Mutating an Antibody Fv Against Shikimate Kinase

The target is shikimate kinase from Alkalibacillus, whose residues carry no prefix: MTTIALIGFMGSGKTTIGQRLARSMEIPFVDTDDEIVNRVGMSVPEIFDHFGEQYFRSVESEILKSLSKKKCVVATGGGIIKLDTNRQMLRSDDFLTVWLDLTFDTVMKRIANDESRPLWNQDVEKRMSLFNSRQALYDDSSHFSVNVDGQPVEELIEEIKRYIYSYTMFGTKRQSDENR

The starting Fv, numbered sequentially along its heavy (H:) and light (L:) chains, is: VH: QVQLTESGPGLVAPSQSLSITCTVSGFSLRMISIHWVRQPPGKGLEWLVVIRSNGSAYYNSALKSRLSISKDNSKSQVFLKMNSLQTDDTAMYYCARIGGRFYWGQGTTLTVSS VL: DIELTQSPATLSVTPGDSVSLSCRASQSIDEVLHWYQQKSHESPRLLIKYAKELESGIPSRFSGSGSGTDFTLSINSVETEDFGMYFCQQREGLAVTFGGGTKLEIK

In silico complex, binder last:
Amino acid sequence: MTTIALIGFMGSGKTTIGQRLARSMEIPFVDTDDEIVNRVGMSVPEIFDHFGEQYFRSVESEILKSLSKKKCVVATGGGIIKLDTNRQMLRSDDFLTVWLDLTFDTVMKRIANDESRPLWNQDVEKRMSLFNSRQALYDDSSHFSVNVDGQPVEELIEEIKRYIYSYTMFGTKRQSDENR
Amino acid sequence: QVQLTESGPGLVAPSQSLSITCTVSGFSLRMISIHWVRQPPGKGLEWLVVIRSNGSAYYNSALKSRLSISKDNSKSQVFLKMNSLQTDDTAMYYCARIGGRFYWGQGTTLTVSS
Amino acid sequence: DIELTQSPATLSVTPGDSVSLSCRASQSIDEVLHWYQQKSHESPRLLIKYAKELESGIPSRFSGSGSGTDFTLSINSVETEDFGMYFCQQREGLAVTFGGGTKLEIK
């Protein structure tokens, strides 16, 4: 029994794609940030402010562990891959992990569309370095990736489902003799 | 079962160009990154390039001026091209999946000789 | 670029000995370090991934340890089939780097 985990940088569409994938597969959808908020009783920014990132990551790890070997689709926070223990879980056979991949340029376009952008020239190199370093961690933590830019979501969902069925067992094993 | 299979010309003259192909079966090429790695006879492994599922590429900086990578998702093929071949480009060339799951091809030998 | 330095370059042992192979990174790579075995005329075979995770099908006499900059591959009671080359490999970022290798040979 395998949990389907969606990972990716901010703006990759993990929640939207996750909800539609779960509906199409007729299984539950879970968002780890929502589970953290429900468990701690405050927003993600408030958790960071009151308890710090290390605490947030510890709760995030506990939530992720509780979701292993469930039959559901899980949307994760963009930073879930920062802890080695989370990366180990995402690589394991308890999860089938899909990286929703997009380019840095597309991330920048999506951030601009969502809110007013401050002067970015001062931190562009640091943001690019962060993006690039996380790309390796997403790749290392995932079984496969999909490019989410410029593709109809419906076609993306059907392709993801095809590969999930190739690598997971959601039901009883079948006898090989049934192929005669 | 995921399989990676390299194919190439085997023998090429110096100063010419190389094209070698990695054919991916058992998994969709559009869903994974593919690396190229070479190994000169009796020497270690040298990473050349990765092509990502989205088609973007990142090259070994020492070789970037001579390398290009592309793919055809519909044929499930990755293409490595190398220009200005020299005898020290003689090596076994591997394609590989590195990360998440790990797969290596059997390699294809390139000999650069006059 | 991150450099990986493997030592020793050659290790001569008798079957049954226990050995350790070292890989040192020029800067921290966390746990993103993999170990391969390569026998003559074969492609690399993954042994250990992410510093410590034994790959499926690899004998339990192989183990990995370390994080950051210093990593070790251990072989408890070397078998005759274990002789060959051993490479470490890192991927902290977009580029991949291999170590120069350690040759494990029969004494």

All structures and binding outcomes here are computational predictions, and none comes from an assay.

1. The H:R97->Q variant is predicted to bind worse than the starting design and is dropped. In CDR-H3, the arginine forms a salt bridge with the target's D139. With neutral glutamine the complex cannot be modelled reliably, which suggests that the arginine's charge or reach helps to seat the loop.

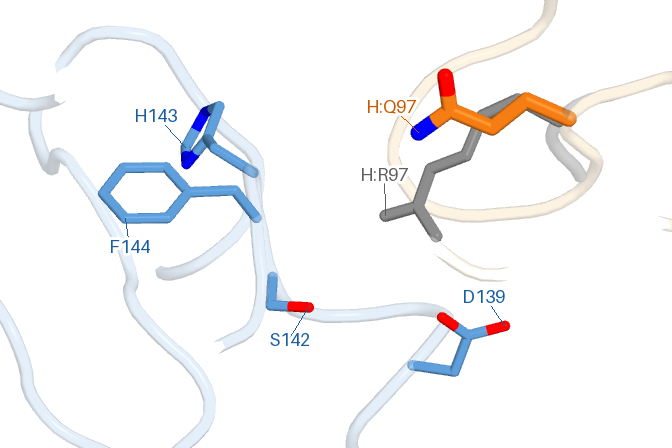
H:R97->Q near D139, S142, H143 and F144, with the old side chain gray, the new one orange and target residues blue. These views use one predicted model apiece and draw its polar contacts as dashes; the description keeps to bonds found in a majority of the models.

2. The sequence containing H:G99->D is predicted to bind far more loosely and is rejected. This CDR-H3 glycine only grazes D139, D140 and S142, and the mutant has no dependable docking position. A carboxylate probably both crowds the site and repels the two target aspartates.

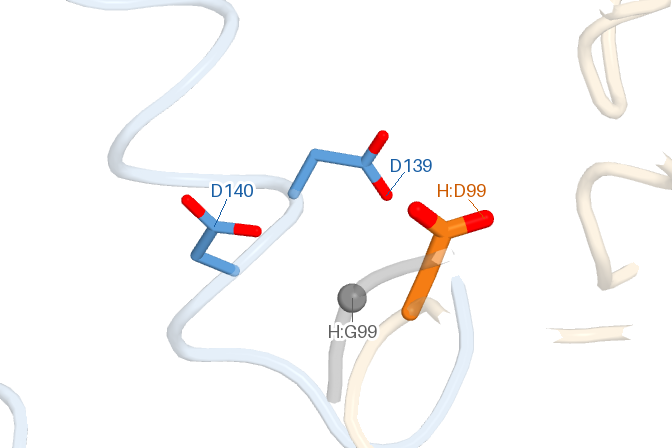
H:G99->D beside D139 and D140.

3. Our model suggests that L:L94->H does not appreciably affect recognition, so the incumbent stays. The leucine, in CDR-L3, has no stable contact with the target. Histidine just brushes Q135, apparently too lightly to matter.

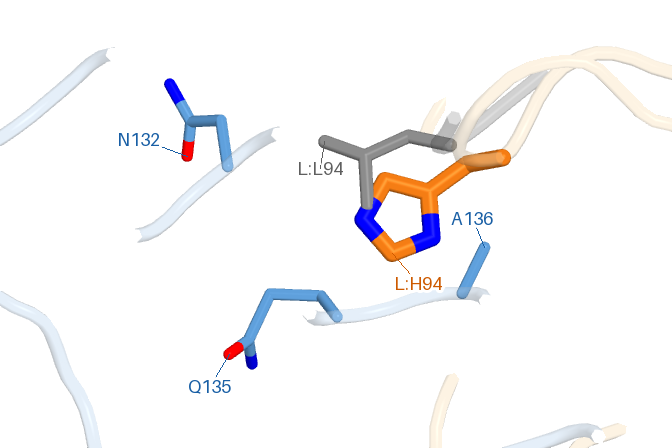
L:L94->H with N132, Q135 and A136.

4. Against the incumbent, H:G100->V gives stronger predicted binding and is carried forward. The CDR-H3 glycine makes a backbone-to-backbone hydrogen bond with D140, whereas valine packs against R91, S141, S142 and H143. Its compact, branched side chain seems to fill space that glycine leaves empty, outweighing the lost bond.

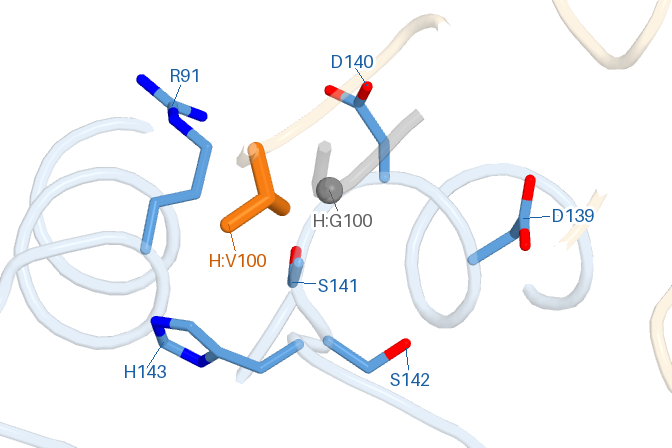
H:G100->V among R91 and residues D139 to H143.

5. Introducing L:R91->G sharply decreases predicted affinity, and the mutation is discarded. This CDR-L3 arginine lies against D139 and forms a salt bridge with it. Glycine offers neither charge nor side-chain packing, and the binder's placement becomes uncertain; either loss could be responsible.

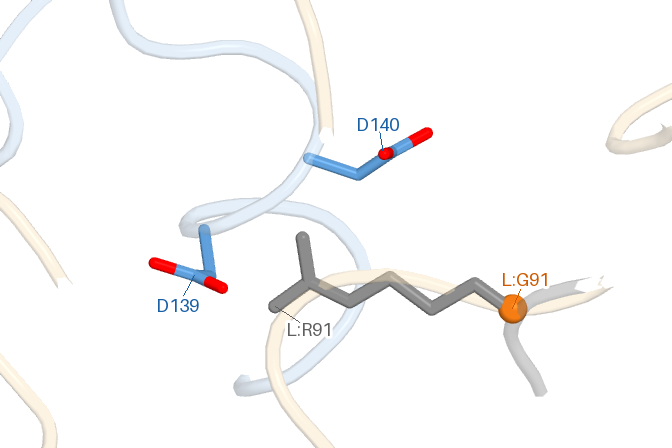
L:R91->G, laid onto the earlier design's pose, with D139 and D140.

6. The H:S33->Y variant is modelled as a much poorer binder and is dropped. The CDR-H1 serine, hydrogen-bonded to D139 in the starting design, touches it only lightly in the incumbent. Tyrosine yields no trustworthy arrangement of the complex, plausibly because its ring is too large for the space.

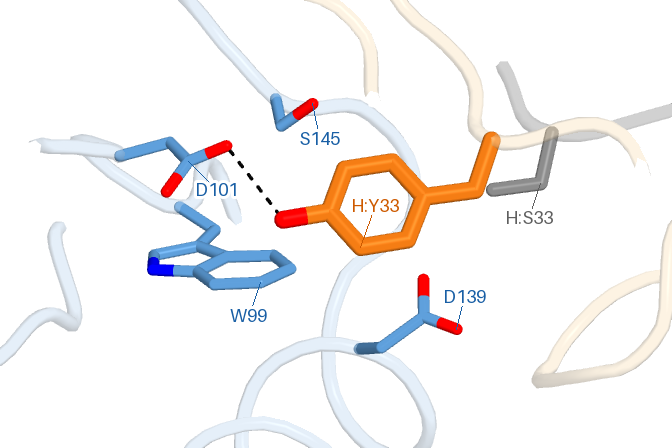
H:S33->Y with W99, D101, D139 and S145.

7. The sequence containing H:G26->K is expected to bind about as tightly as the incumbent, which is retained. Glycine and lysine alike make only glancing contact with F170, so this CDR-H1 position appears too peripheral for the added charge to count.

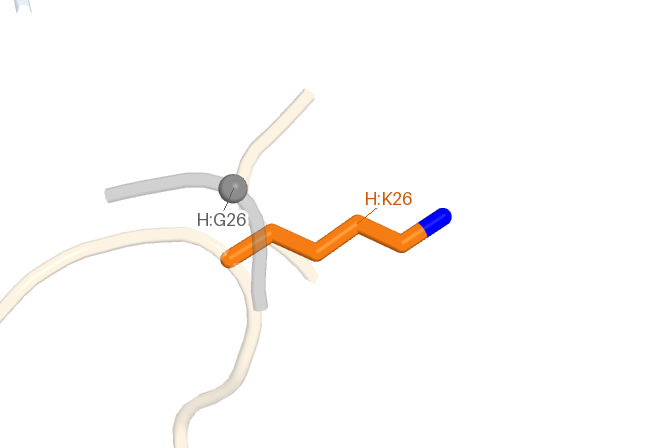
H:G26->K, with no target residue close enough to be drawn.

8. Our model suggests that L:Y50->N severely hinders recognition, and it is rejected. The CDR-L2 tyrosine rests against both R91 and D140 of the target, while the shorter asparagine keeps only R91. A salt bridge between H:R97 and D139, absent from the incumbent, returns but does not compensate. The broad aromatic ring is probably needed to span this surface.

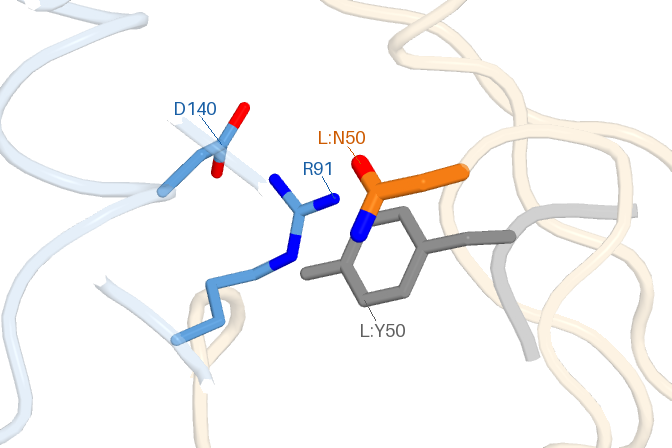
L:Y50->N facing target residues R91 and D140.

9. Compared with the incumbent, H:M31->V is roughly equivalent in predicted binding and is not adopted. The CDR-H1 methionine packs against F144 and Y163, and its backbone hydrogen-bonds to that of S145 in a target strand. Valine preserves all of this and adds packing on S145, so methionine's length seems dispensable.

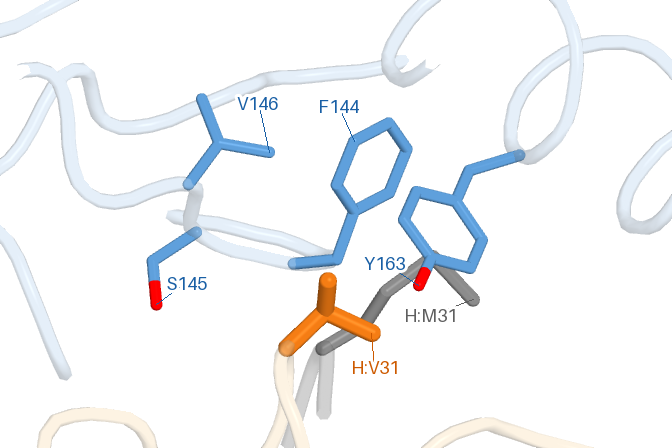
H:M31->V with F144, S145, V146 and Y163.

10. Introducing L:R91->I greatly lowers predicted affinity, leaving the incumbent in place. Isoleucine supplies hydrophobic bulk but cannot reproduce the arginine's salt bridge with D139, and again no reliable complex emerges. Taken with the glycine in step 5, this points to a need for a long, positively charged side chain.

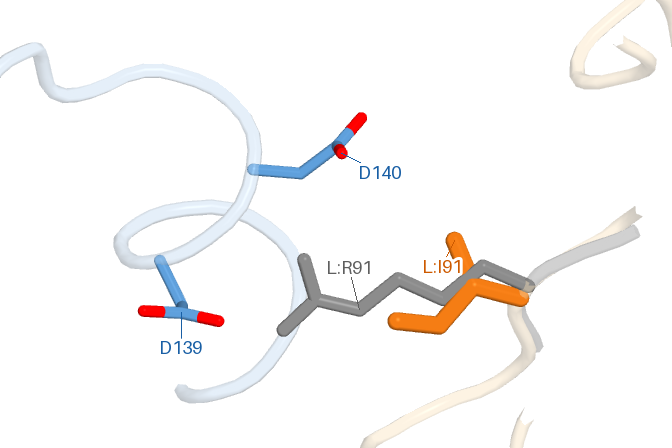
L:R91->I, laid onto the earlier design's pose, with D139 and D140.

11. The H:M31->G variant is predicted to bind better and becomes the incumbent, retaining H:V100. Glycine gives up methionine's packing on F144 and Y163, keeps the backbone pairing with S145, and gains a hydrogen bond from its own backbone to Y163. The neighbouring H:R30 loses its salt bridge with E159. Since valine changes little, the backbone may matter most here, with glycine letting it settle more favorably against the target.

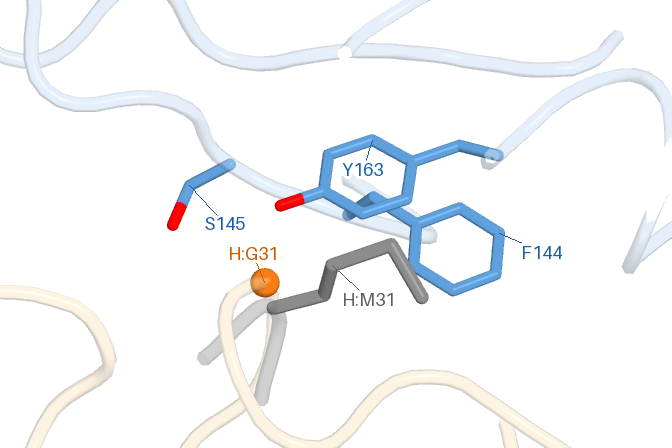
H:M31->G with F144, S145 and Y163.

12. The sequence containing L:L94->Y is predicted to bind more tightly, and the mutation joins H:V100 and H:G31 in the incumbent. Where leucine makes no lasting contact, tyrosine packs against A136 and D139 on a target helix; H:V100 also gains packing on D140. The larger ring presumably reaches a surface that leucine and the histidine of step 3 do not.

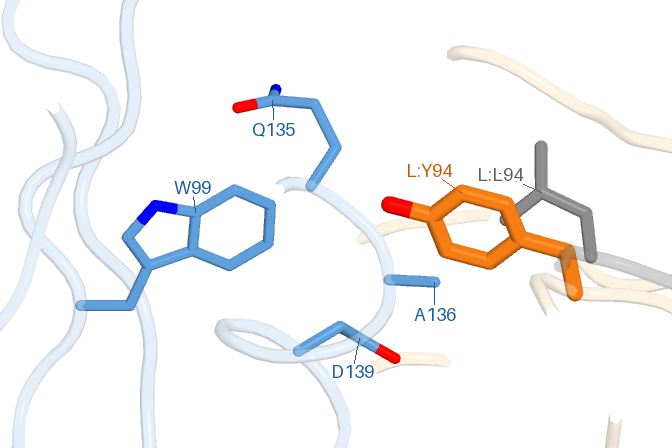
L:L94->Y with W99, Q135, A136 and D139.

13. Our model suggests that H:I98->R strongly impairs recognition, so it is discarded. The CDR-H3 isoleucine has no persistent target contact, and arginine forms a salt bridge with D140. However, the binder shifts: H:V100 loses its packing on D140 and S141, and L:Y50 its hydrogen bond to D140, while L:Y94 picks up Q135. The new charge pair appears to cost more in displaced contacts than it contributes.

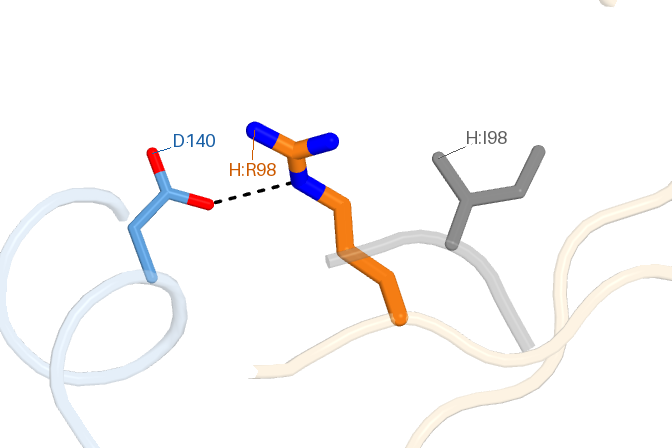
H:I98->R beside D140.

14. Set against the incumbent, H:S28->P is computed to be about equivalent and is not kept. The CDR-H1 serine packs on Y163; proline does so too and adds S166. H:F27 gains packing on Y163, S166 and Y167, but H:G31 loses its backbone hydrogen bond to Y163. These changes may simply cancel.

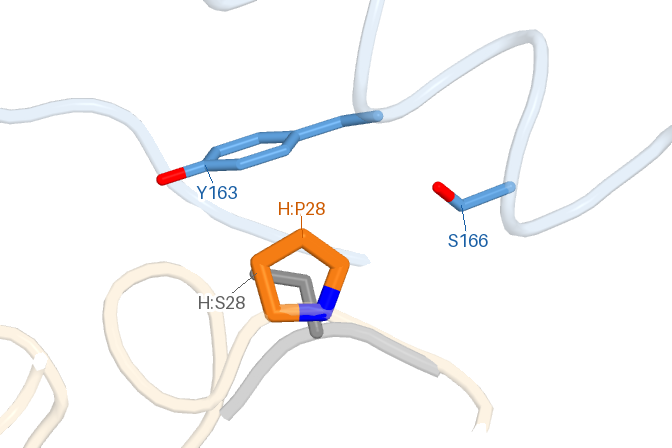
H:S28->P with Y163 and S166.

15. Introducing L:E92->Y leaves predicted affinity essentially unchanged, and the incumbent stands. The CDR-L3 glutamate does not steadily engage the target, and tyrosine merely skims A136. L:Y94 gains a hydrogen bond to D139, but the contacts do not explain why this brings no benefit.

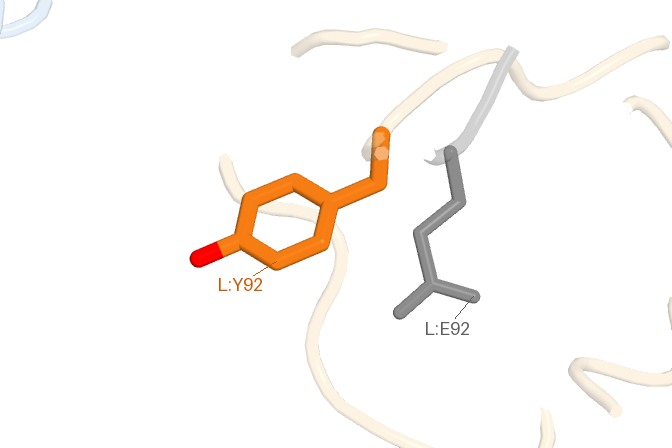
L:E92->Y, with no target residue near enough to be shown.

16. The H:R52->K variant is predicted to bind worse and is dropped. The CDR-H2 arginine packs against W99 and forms a salt bridge with D101, whereas lysine maintains neither contact. Hydrogen bonds gained from H:G31 to S145 and L:Y94 to D139, along with L:Y94 packing on Q135, do not make up the difference. Charge alone seems insufficient: arginine's flat guanidinium group is likely better suited to meeting an aromatic ring and a carboxylate at once.

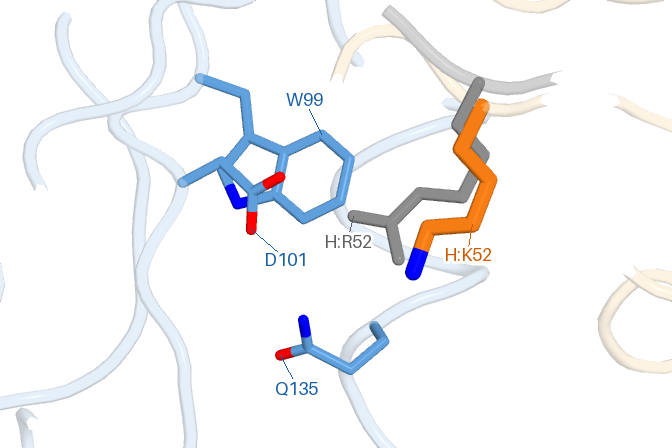
H:R52->K with W99, D101 and Q135.

The best design overall is the incumbent from step 12, which carries H:G100->V, H:M31->G and L:L94->Y. It is predicted to bind far better than the starting Fv, with a confidently modelled interface.

Its sequence is: VH: QVQLTESGPGLVAPSQSLSITCTVSGFSLRGISIHWVRQPPGKGLEWLVVIRSNGSAYYNSALKSRLSISKDNSKSQVFLKMNSLQTDDTAMYYCARIGVRFYWGQGTTLTVSS VL: DIELTQSPATLSVTPGDSVSLSCRASQSIDEVLHWYQQKSHESPRLLIKYAKELESGIPSRFSGSGSGTDFTLSINSVETEDFGMYFCQQREGYAVTFGGGTKLEIK

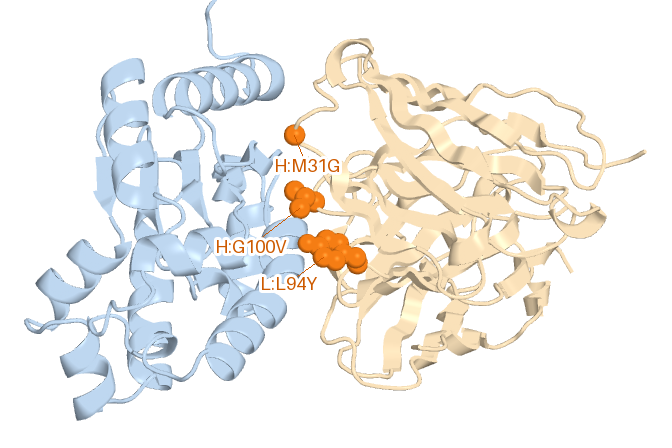
The final complex, with the target pale blue, the binder pale orange and the side chains that differ from the start as orange spheres.

The predictions favor a binder organized around the target's acidic pair, D139 and D140. Arginine at L:91 forms salt bridges with both, and a small serine at H:33 hydrogen-bonds to D139. Arginine is also preferred at H:97, although in the final design it bonds to the backbone of S142 and H143. Around this centre, the favored side chains add packing: valine at H:100 against R91 and D140 to H143, tyrosine at L:50 across R91 and D140, and tyrosine at L:94 on A136 and D139.

Along the target's strands, the models prefer arginine at H:52 for W99 and D101, and glycine at H:31, whose backbone bonds to S145 and Y163. Salt bridges from H:R101 to D93 and from L:E53 to R91 also contribute contacts, but neither is tested by mutation.

The changes to avoid, on these predictions, are replacing the arginines at L:91, H:97 or H:52, shrinking L:Y50, and placing an acid at H:99 or a large ring at H:33. Even a complementary charge is disfavored at H:98, where it displaces the binder. The substitutions tried at H:26, H:28 and L:92 make little predicted difference.